Scientist: What surface does this antibody Fv cover on the iron chaperone from Bifidobacterium tsurumiense?

The target is: MTENAVDAKLIEEYIAEQPEERQAILRKVHETIDAAIGQYTATMAYGMPTYRGRRNIIHFASQKHLLGIYPGSQAIVQFAEELKPYKTSKGAIQFPFDKPIPYELIGRIAKWGYGQQS

The starting design is: VH: EVQLQQSGTVLARPGASVKMSCKASGYTFTSRAMHWVKQRPGQGLEWIGTIYTKYGITSYNQKFKGKAKLTAVTSASTAYMEVSSLTNEDSAVYYCTRFTGSFESTESYWGQGTSVTVSS VL: DVLMTQTPLSLPVSLGDQASISCRSSQSLDPEIVELVLEWYLQKPGQSPKLLIYKASNRASGVPDRFSGSGSGTDFTLKISRVEAEDLGVYYCFQAGEVNTFGGGTKLEIK

Folding the sequences together gives this model.
Amino acid sequence: MTENAVDAKLIEEYIAEQPEERQAILRKVHETIDAAIGQYTATMAYGMPTYRGRRNIIHFASQKHLLGIYPGSQAIVQFAEELKPYKTSKGAIQFPFDKPIPYELIGRIAKWGYGQQS
Amino acid sequence: EVQLQQSGTVLARPGASVKMSCKASGYTFTSRAMHWVKQRPGQGLEWIGTIYTKYGITSYNQKFKGKAKLTAVTSASTAYMEVSSLTNEDSAVYYCTRFTGSFESTESYWGQGTSVTVSS
Amino acid sequence: DVLMTQTPLSLPVSLGDQASISCRSSQSLDPEIVELVLEWYLQKPGQSPKLLIYKASNRASGVPDRFSGSGSGTDFTLKISRVEAEDLGVYYCFQAGEVNTFGGGTKLEIK
Repeated sequence: MTENAVDAKLIEEYIAEQPEERQAILRKVHETIDAAIGQYTATMAYGMPTYRGRRNIIHFASQKHLLGIYPGSQAIVQFAEELKPYKTSKGAIQFPFDKPIPYELIGRIAKWGYGQQS
Repeated sequence: EVQLQQSGTVLARPGASVKMSCKASGYTFTSRAMHWVKQRPGQGLEWIGTIYTKYGITSYNQKFKGKAKLTAVTSASTAYMEVSSLTNEDSAVYYCTRFTGSFESTESYWGQGTSVTVSS
Repeated sequence: DVLMTQTPLSLPVSLGDQASISCRSSQSLDPEIVELVLEWYLQKPGQSPKLLIYKASNRASGVPDRFSGSGSGTDFTLKISRVEAEDLGVYYCFQAGEVNTFGGGTKLEIK
């Protein structure tokens, strides 16, 4: 059981609201982020699962054709070389559902973001 | 098909409390969060808070912490809001609503509103 | 806290006119997130608000194609290509966040 069982239930509720065909991917996204960072509070910001340490570290969102990962602009700059194959913006990364999801990369981005908080 | 039926008009005195209800039908009550919105006469919409109905987790607009209390009874598919220590500023129509959710939903459902009038 | 600023506050029109309503978010976070959670509502007199636009530009079910939403970042626009009597009322933009925020409203009325 995670340290914050109530927080896990909030993420579980979000995933259950998504189309069934996406739920396995989203569950693995959550498990990857959970394993990558230490202490966090789960919350909902912008209608998205949000992992908060001292500050918001990372969010994810299910969209019709893509998984959105929102690690903040500093993370996008830090991982710029590895993110070249993907569509990115100032603080967002887009991973199409019809291509392999790079869980290991997502985990490293989350871990890096966790390490940056004071 | 989705319906949010709110409790009726309330006339209250300053300092009292009012508890209003929002009964949901046409969907699985615990599958979606419920939001509450305030609208004073002739004024705009103001989000009060959210209850995540499956586990009863709440999130409040800071302005309404201590003023509003959100609860739900899942067996009755009903959300409740209690507004305490009433003043004239609490005279408003209060809506329960299910916003569009997390991505491309074309569905947003609102109750008909509960009118609360606080008078001395 | 996020501030949603709508302009104009009142928009008098003649039937058949084009109307344009602006919404600006004070959010300094990623504009791509704001666009995902930006909605427009219409509240007709005596009625509950009804969703018109979600994700800044998608029309909700049953909304006529004379309504269109556009914009990105912190600046969003709702346009009505030809105003009809049933379009009169107050329009609100809305942004989901940790705090869910409505704009101040724009009253569309006949001059």

Colleague: It covers a helical patch near the N-terminus and neighbouring strands and loops. VH meets L10, E13 and R22, while VL lies against Y46, R52 and Y70. Every structure and binding outcome here comes from computation, not measurement. Binder residues carry VH or VL, unprefixed residues are the target's, and numbering runs sequentially along each chain.

Scientist: Can you tell me whether VH E104S makes this a weaker binder?

Colleague: Yes, it is predicted to be weaker. The CDR-H3 glutamate forms a salt bridge with R22 and rests against K64. Serine keeps no lasting contact, probably because it is too short to reach, so the glutamate stays.

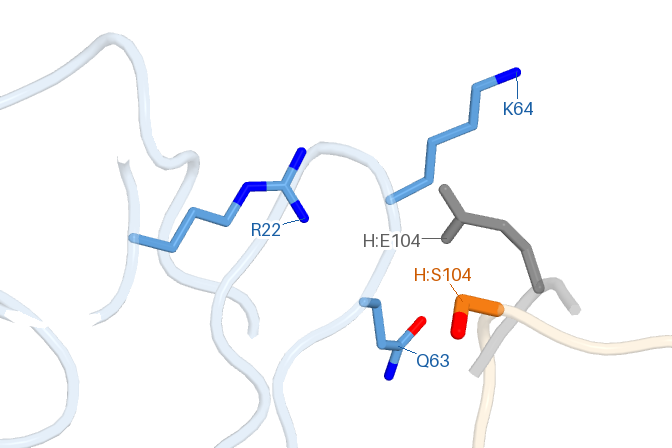
VH E104S is shown near target R22, Q63 and K64, with the old side chain gray, the new one orange and target residues blue. Throughout, dashed lines are the polar contacts of just the one model drawn; the text goes by what most predictions agree on, which may be fewer bonds.

Scientist: Would the VL D30W variant bind less well than the baseline, our best design so far?

Colleague: No, it is expected to bind about as well. This CDR-L1 aspartate has no stable partner, whereas tryptophan lies against H59, Y70, P71 and G72. The added contact brings no clear benefit, and the replacement is not kept.

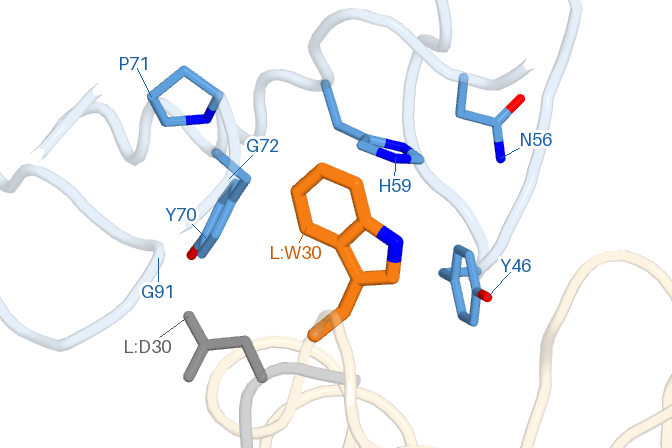
VL D30W is shown with target residues including H59, Y70, P71 and G72.

Scientist: Does VL D30L + VL I33N + VL E98V improve binding, or is it a liability?

Colleague: It is a large predicted liability and is dropped. In the baseline, VL I33 sits against Y46 and M48, while VL E98 in CDR-L3 touches A45 and pairs with R52. The variant cannot be placed reliably, so its contacts are unknown. Removing both a hydrophobic contact and a charge pair could be costly, but no single replacement can be blamed.

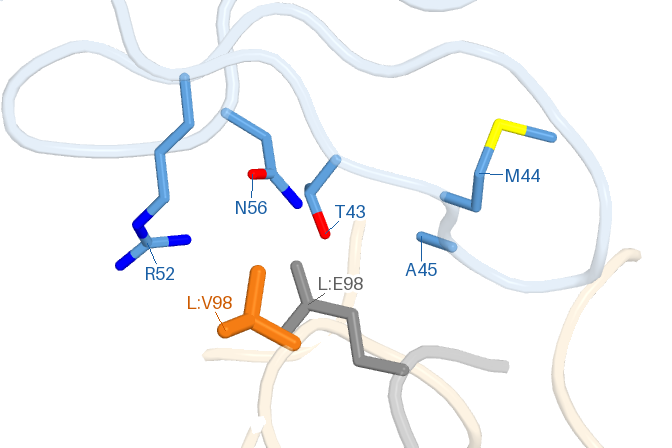
VL E98V is shown near target A45, R52 and N56.

Scientist: Does VH Y52K + VH Y55R show enhanced affinity over the baseline?

Colleague: No, computed affinity is diminished. In CDR-H2, VH Y52 lies against L10, E13 and M44, and VH Y55 against K9. The lysine instead meets E17, and the arginine only grazes A16 and E17. The binder shifts, gaining some contacts but losing its salt bridges to R22 and R52. The rings may help seat it on the helix, and both stay.

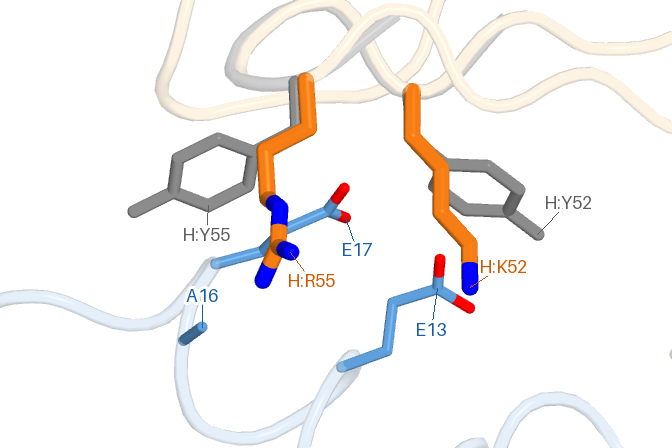
VH Y52K + VH Y55R is shown near target E13, A16 and E17, with the old binder overlaid on the new pose.

Scientist: Might VH I57L + VL E32D make it a weaker binder?

Colleague: Yes, the prediction is weaker binding. Either side chain at VH 57 touches L10. VL E32 has no regular partner, while the shorter aspartate hydrogen-bonds to S73 and pairs with K90. VH F103 also gains contact with Y70, but VH E104 loses its bridge to R22, which may offset those gains. Neither replacement is kept.

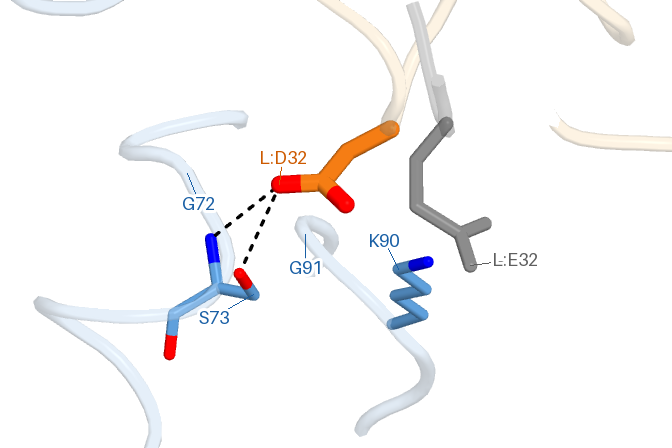
VL E32D is shown near target S73, K90 and G91, with the old binder overlaid on the new pose.

Scientist: Would VL L29E bind less well than the baseline?

Colleague: No, it is predicted to bind better. The CDR-L1 leucine only brushes Y46. Glutamate forms a salt bridge with R52, lies against R55 and hydrogen-bonds to the N56 backbone, so an acid appears to suit this basic patch. Nearby, VL D30 gains hydrogen bonds to Y46 and H59, and VH F103 meets Y70. This becomes the baseline.

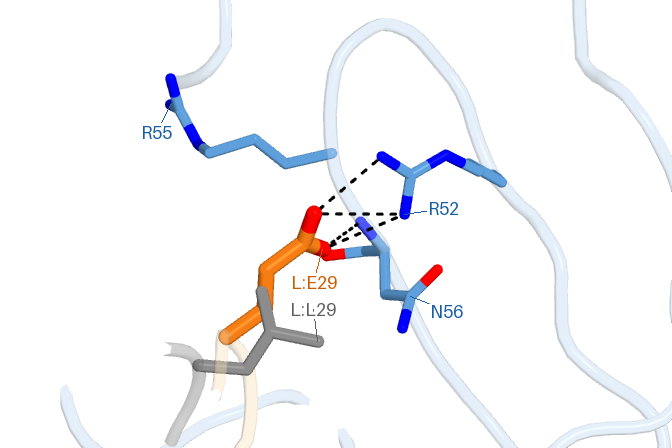
VL L29E is shown near target R52, R55 and N56, with the old binder overlaid on the new pose.

Scientist: Does VH Y55H help binding or hurt it?

Colleague: Neither; it is modelled as neutral. Tyrosine touches K9, E12 and E13, with a backbone hydrogen bond to E13. The smaller histidine touches and hydrogen-bonds to E13 alone, and VH T53 loses its bond to that residue. The position seems to tolerate another ring, but tyrosine stays.

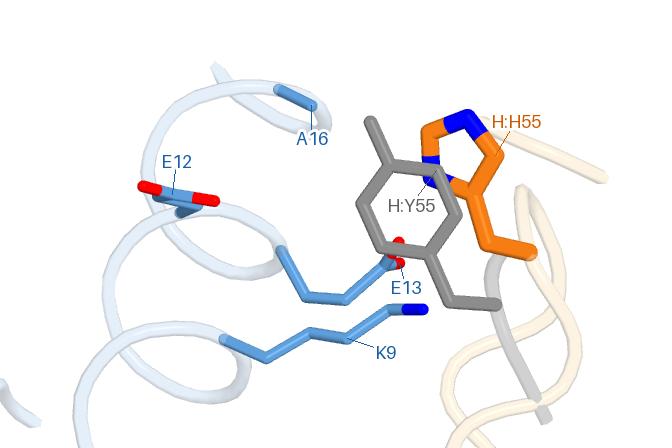
VH Y55H is shown beside target K9, E12, E13 and A16.

Scientist: Does VL D30E + VL E35A enhance affinity?

Colleague: Yes, predicted affinity is enhanced. The longer acid at VL 30 keeps the hydrogen bonds to Y46, N56 and H59 and now also rests against N56. VL 35 has no persistent contact before or after. Elsewhere, VH E104 bonds to the K64 backbone and VL G97 makes a main-chain hydrogen bond with Y46, although VH Y55 leaves E12. The loops may settle better, but the credit cannot be divided. Both replacements carry forward.

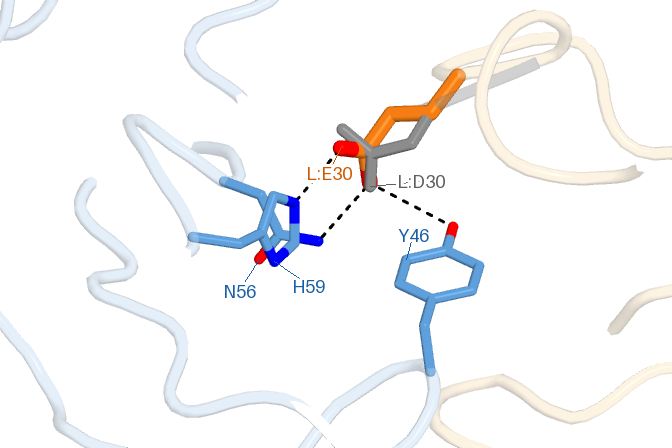
VL D30E is shown with target Y46, N56 and H59.

Scientist: I wonder whether VL A96Y makes this a weaker binder.

Colleague: Not weaker, just equivalent in the predictions. Alanine at this CDR-L3 position already touches Y46, and the much larger tyrosine finds no additional partner. The baseline keeps alanine.

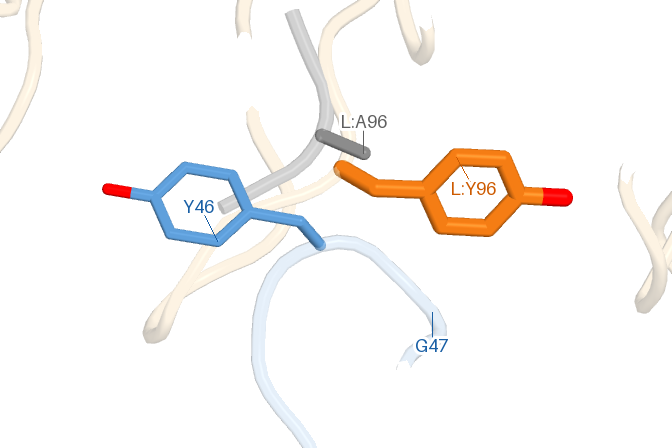
VL A96Y is shown beside target Y46 and G47.

Scientist: Would VL E30L + VL E32T bind less well?

Colleague: Yes, it is expected to bind less well. Leucine touches Y46 and H59, but its side chain cannot make the glutamate's hydrogen bonds to Y46, N56 and H59. VL E32, which by now rests against K90 and G91, gives way to a threonine that only skims S89, K90 and A92. The lost polar network is a plausible cause, though other contacts rearrange too. Both glutamates stay.

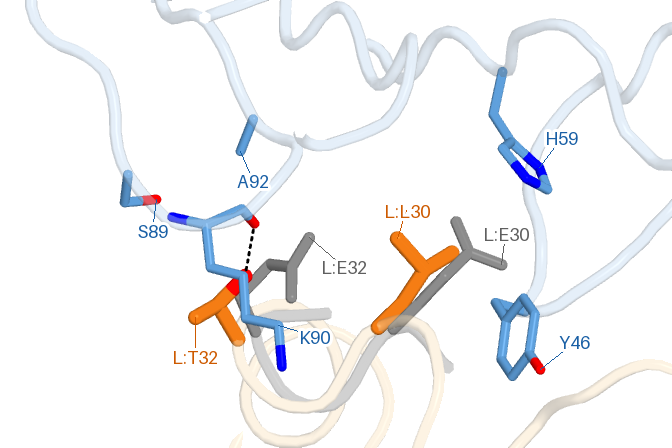
VL E30L + VL E32T is shown near target Y46, H59 and K90, with the old binder overlaid on the new pose.

Scientist: Is VH G101T + VL I33L + VL G97T an improvement or a liability?

Colleague: It improves computed binding. Leucine at VL 33 keeps Y46 and H59 while trading M48 for Y70. Threonine at VL 97 retains the main-chain bond with Y46 and adds close contact with it. VH 101 goes from grazing G47 to having no regular partner, so contacts explain no benefit there.

Meanwhile, VL A96 exchanges its packing against Y46 for a main-chain bond, and VL E30 loses its hydrogen bond to Y46. A better fit around that tyrosine may be responsible, but no replacement is tested alone. All three enter the baseline.

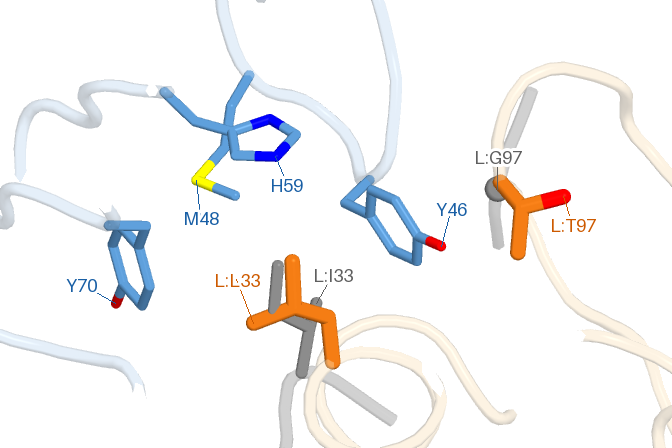
VL I33L + VL G97T is shown with target Y46, M48, H59 and Y70.

Scientist: Does VH M34L + VH K54R show higher affinity than that baseline?

Colleague: No, modelled affinity is comparable. VH 34 in CDR-H1 makes no lasting target contact in either form. Arginine at VH 54 preserves the lysine's contact and backbone hydrogen bond with E13 and also reaches A16. One long basic side chain apparently serves as well as the other, and the baseline stands.

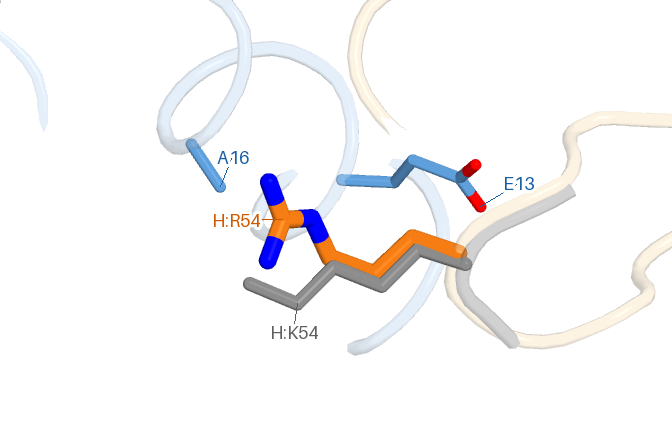
VH K54R is shown beside target E13 and A16.

Scientist: Could you tell me whether VH S31I + VH T53Q + VH Y55F weakens binding?

Colleague: It is predicted to be equivalent. VH 31 and VH 53 remain at the fringe, brushing E17 and E13 respectively. Phenylalanine keeps the tyrosine's contacts with K9 and E13, adding E12 and a backbone hydrogen bond to E13. The hydroxyl thus seems dispensable, but these replacements are not kept.

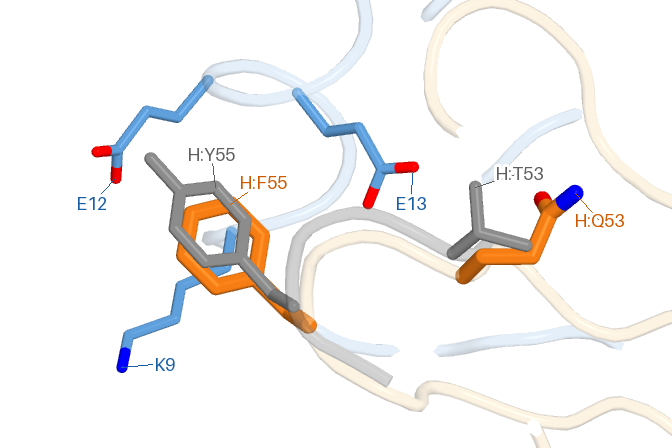
VH T53Q + VH Y55F is shown near target K9, E12 and E13.

Scientist: Would VH E104Y bind less well than the baseline?

Colleague: No, about as well, according to the prediction. Glutamate pairs with R22, touches Q63 and bonds to the K64 backbone. Tyrosine gives up the salt bridge but lies against Q18, P19, Q63 and K64, hydrogen-bonding to S62 and the Q63 backbone. These contacts probably compensate in a way serine cannot. Glutamate is retained.

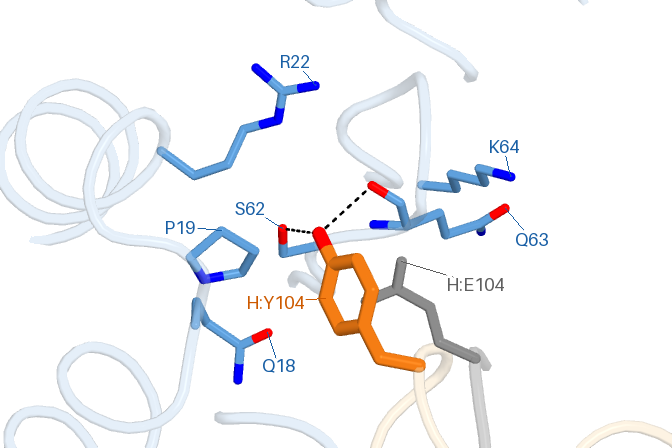
VH E104Y is shown with target Q18, P19, R22, S62, Q63 and K64.

Scientist: Which design is best overall?

Colleague: The one carrying VH G101T + VL L29E + VL D30E + VL I33L + VL E35A + VL G97T. It is predicted to bind far better than the start, with a confidently modelled interface.

Its sequence is: VH: EVQLQQSGTVLARPGASVKMSCKASGYTFTSRAMHWVKQRPGQGLEWIGTIYTKYGITSYNQKFKGKAKLTAVTSASTAYMEVSSLTNEDSAVYYCTRFTTSFESTESYWGQGTSVTVSS VL: DVLMTQTPLSLPVSLGDQASISCRSSQSEEPELVALVLEWYLQKPGQSPKLLIYKASNRASGVPDRFSGSGSGTDFTLKISRVEAEDLGVYYCFQATEVNTFGGGTKLEIK

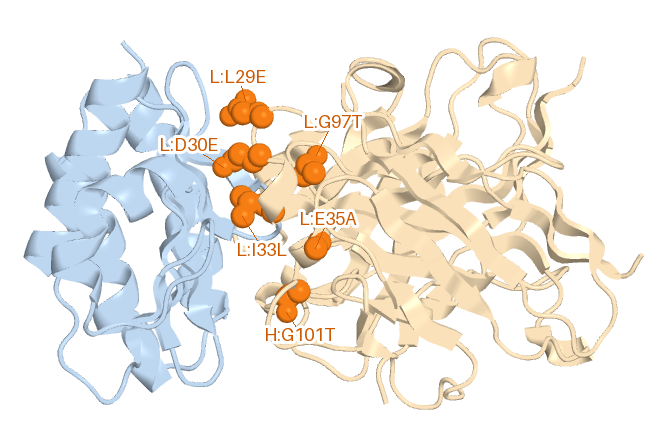
The whole final complex is shown with the target pale blue, the binder pale orange and side chains that differ from the start as orange spheres.

Scientist: So what does this target want from a binder?

Colleague: The predictions favor acids at VL 29 and VL 98 facing R52, with the clearest evidence for VL E29, and a glutamate at VL 30 hydrogen-bonding to N56 and H59. Around Y46 and Y70, they favor hydrophobic contact from VL L33, VL L36, VL V37 and VH F103, supported by main-chain bonds from VL 96 and VL 97 to Y46. On the helical side, they favor rings at VH 52 and VH 55, the latter accepting several kinds. VH 104 appears to need either an acid that reaches R22 or a large side chain with alternative contacts.

They argue against serine at VH 104, against making both CDR-H2 tyrosines basic, and against combinations that strip acids from VL 30 or VL 98. Extra bulk or additional contacts alone do not reliably improve predicted binding.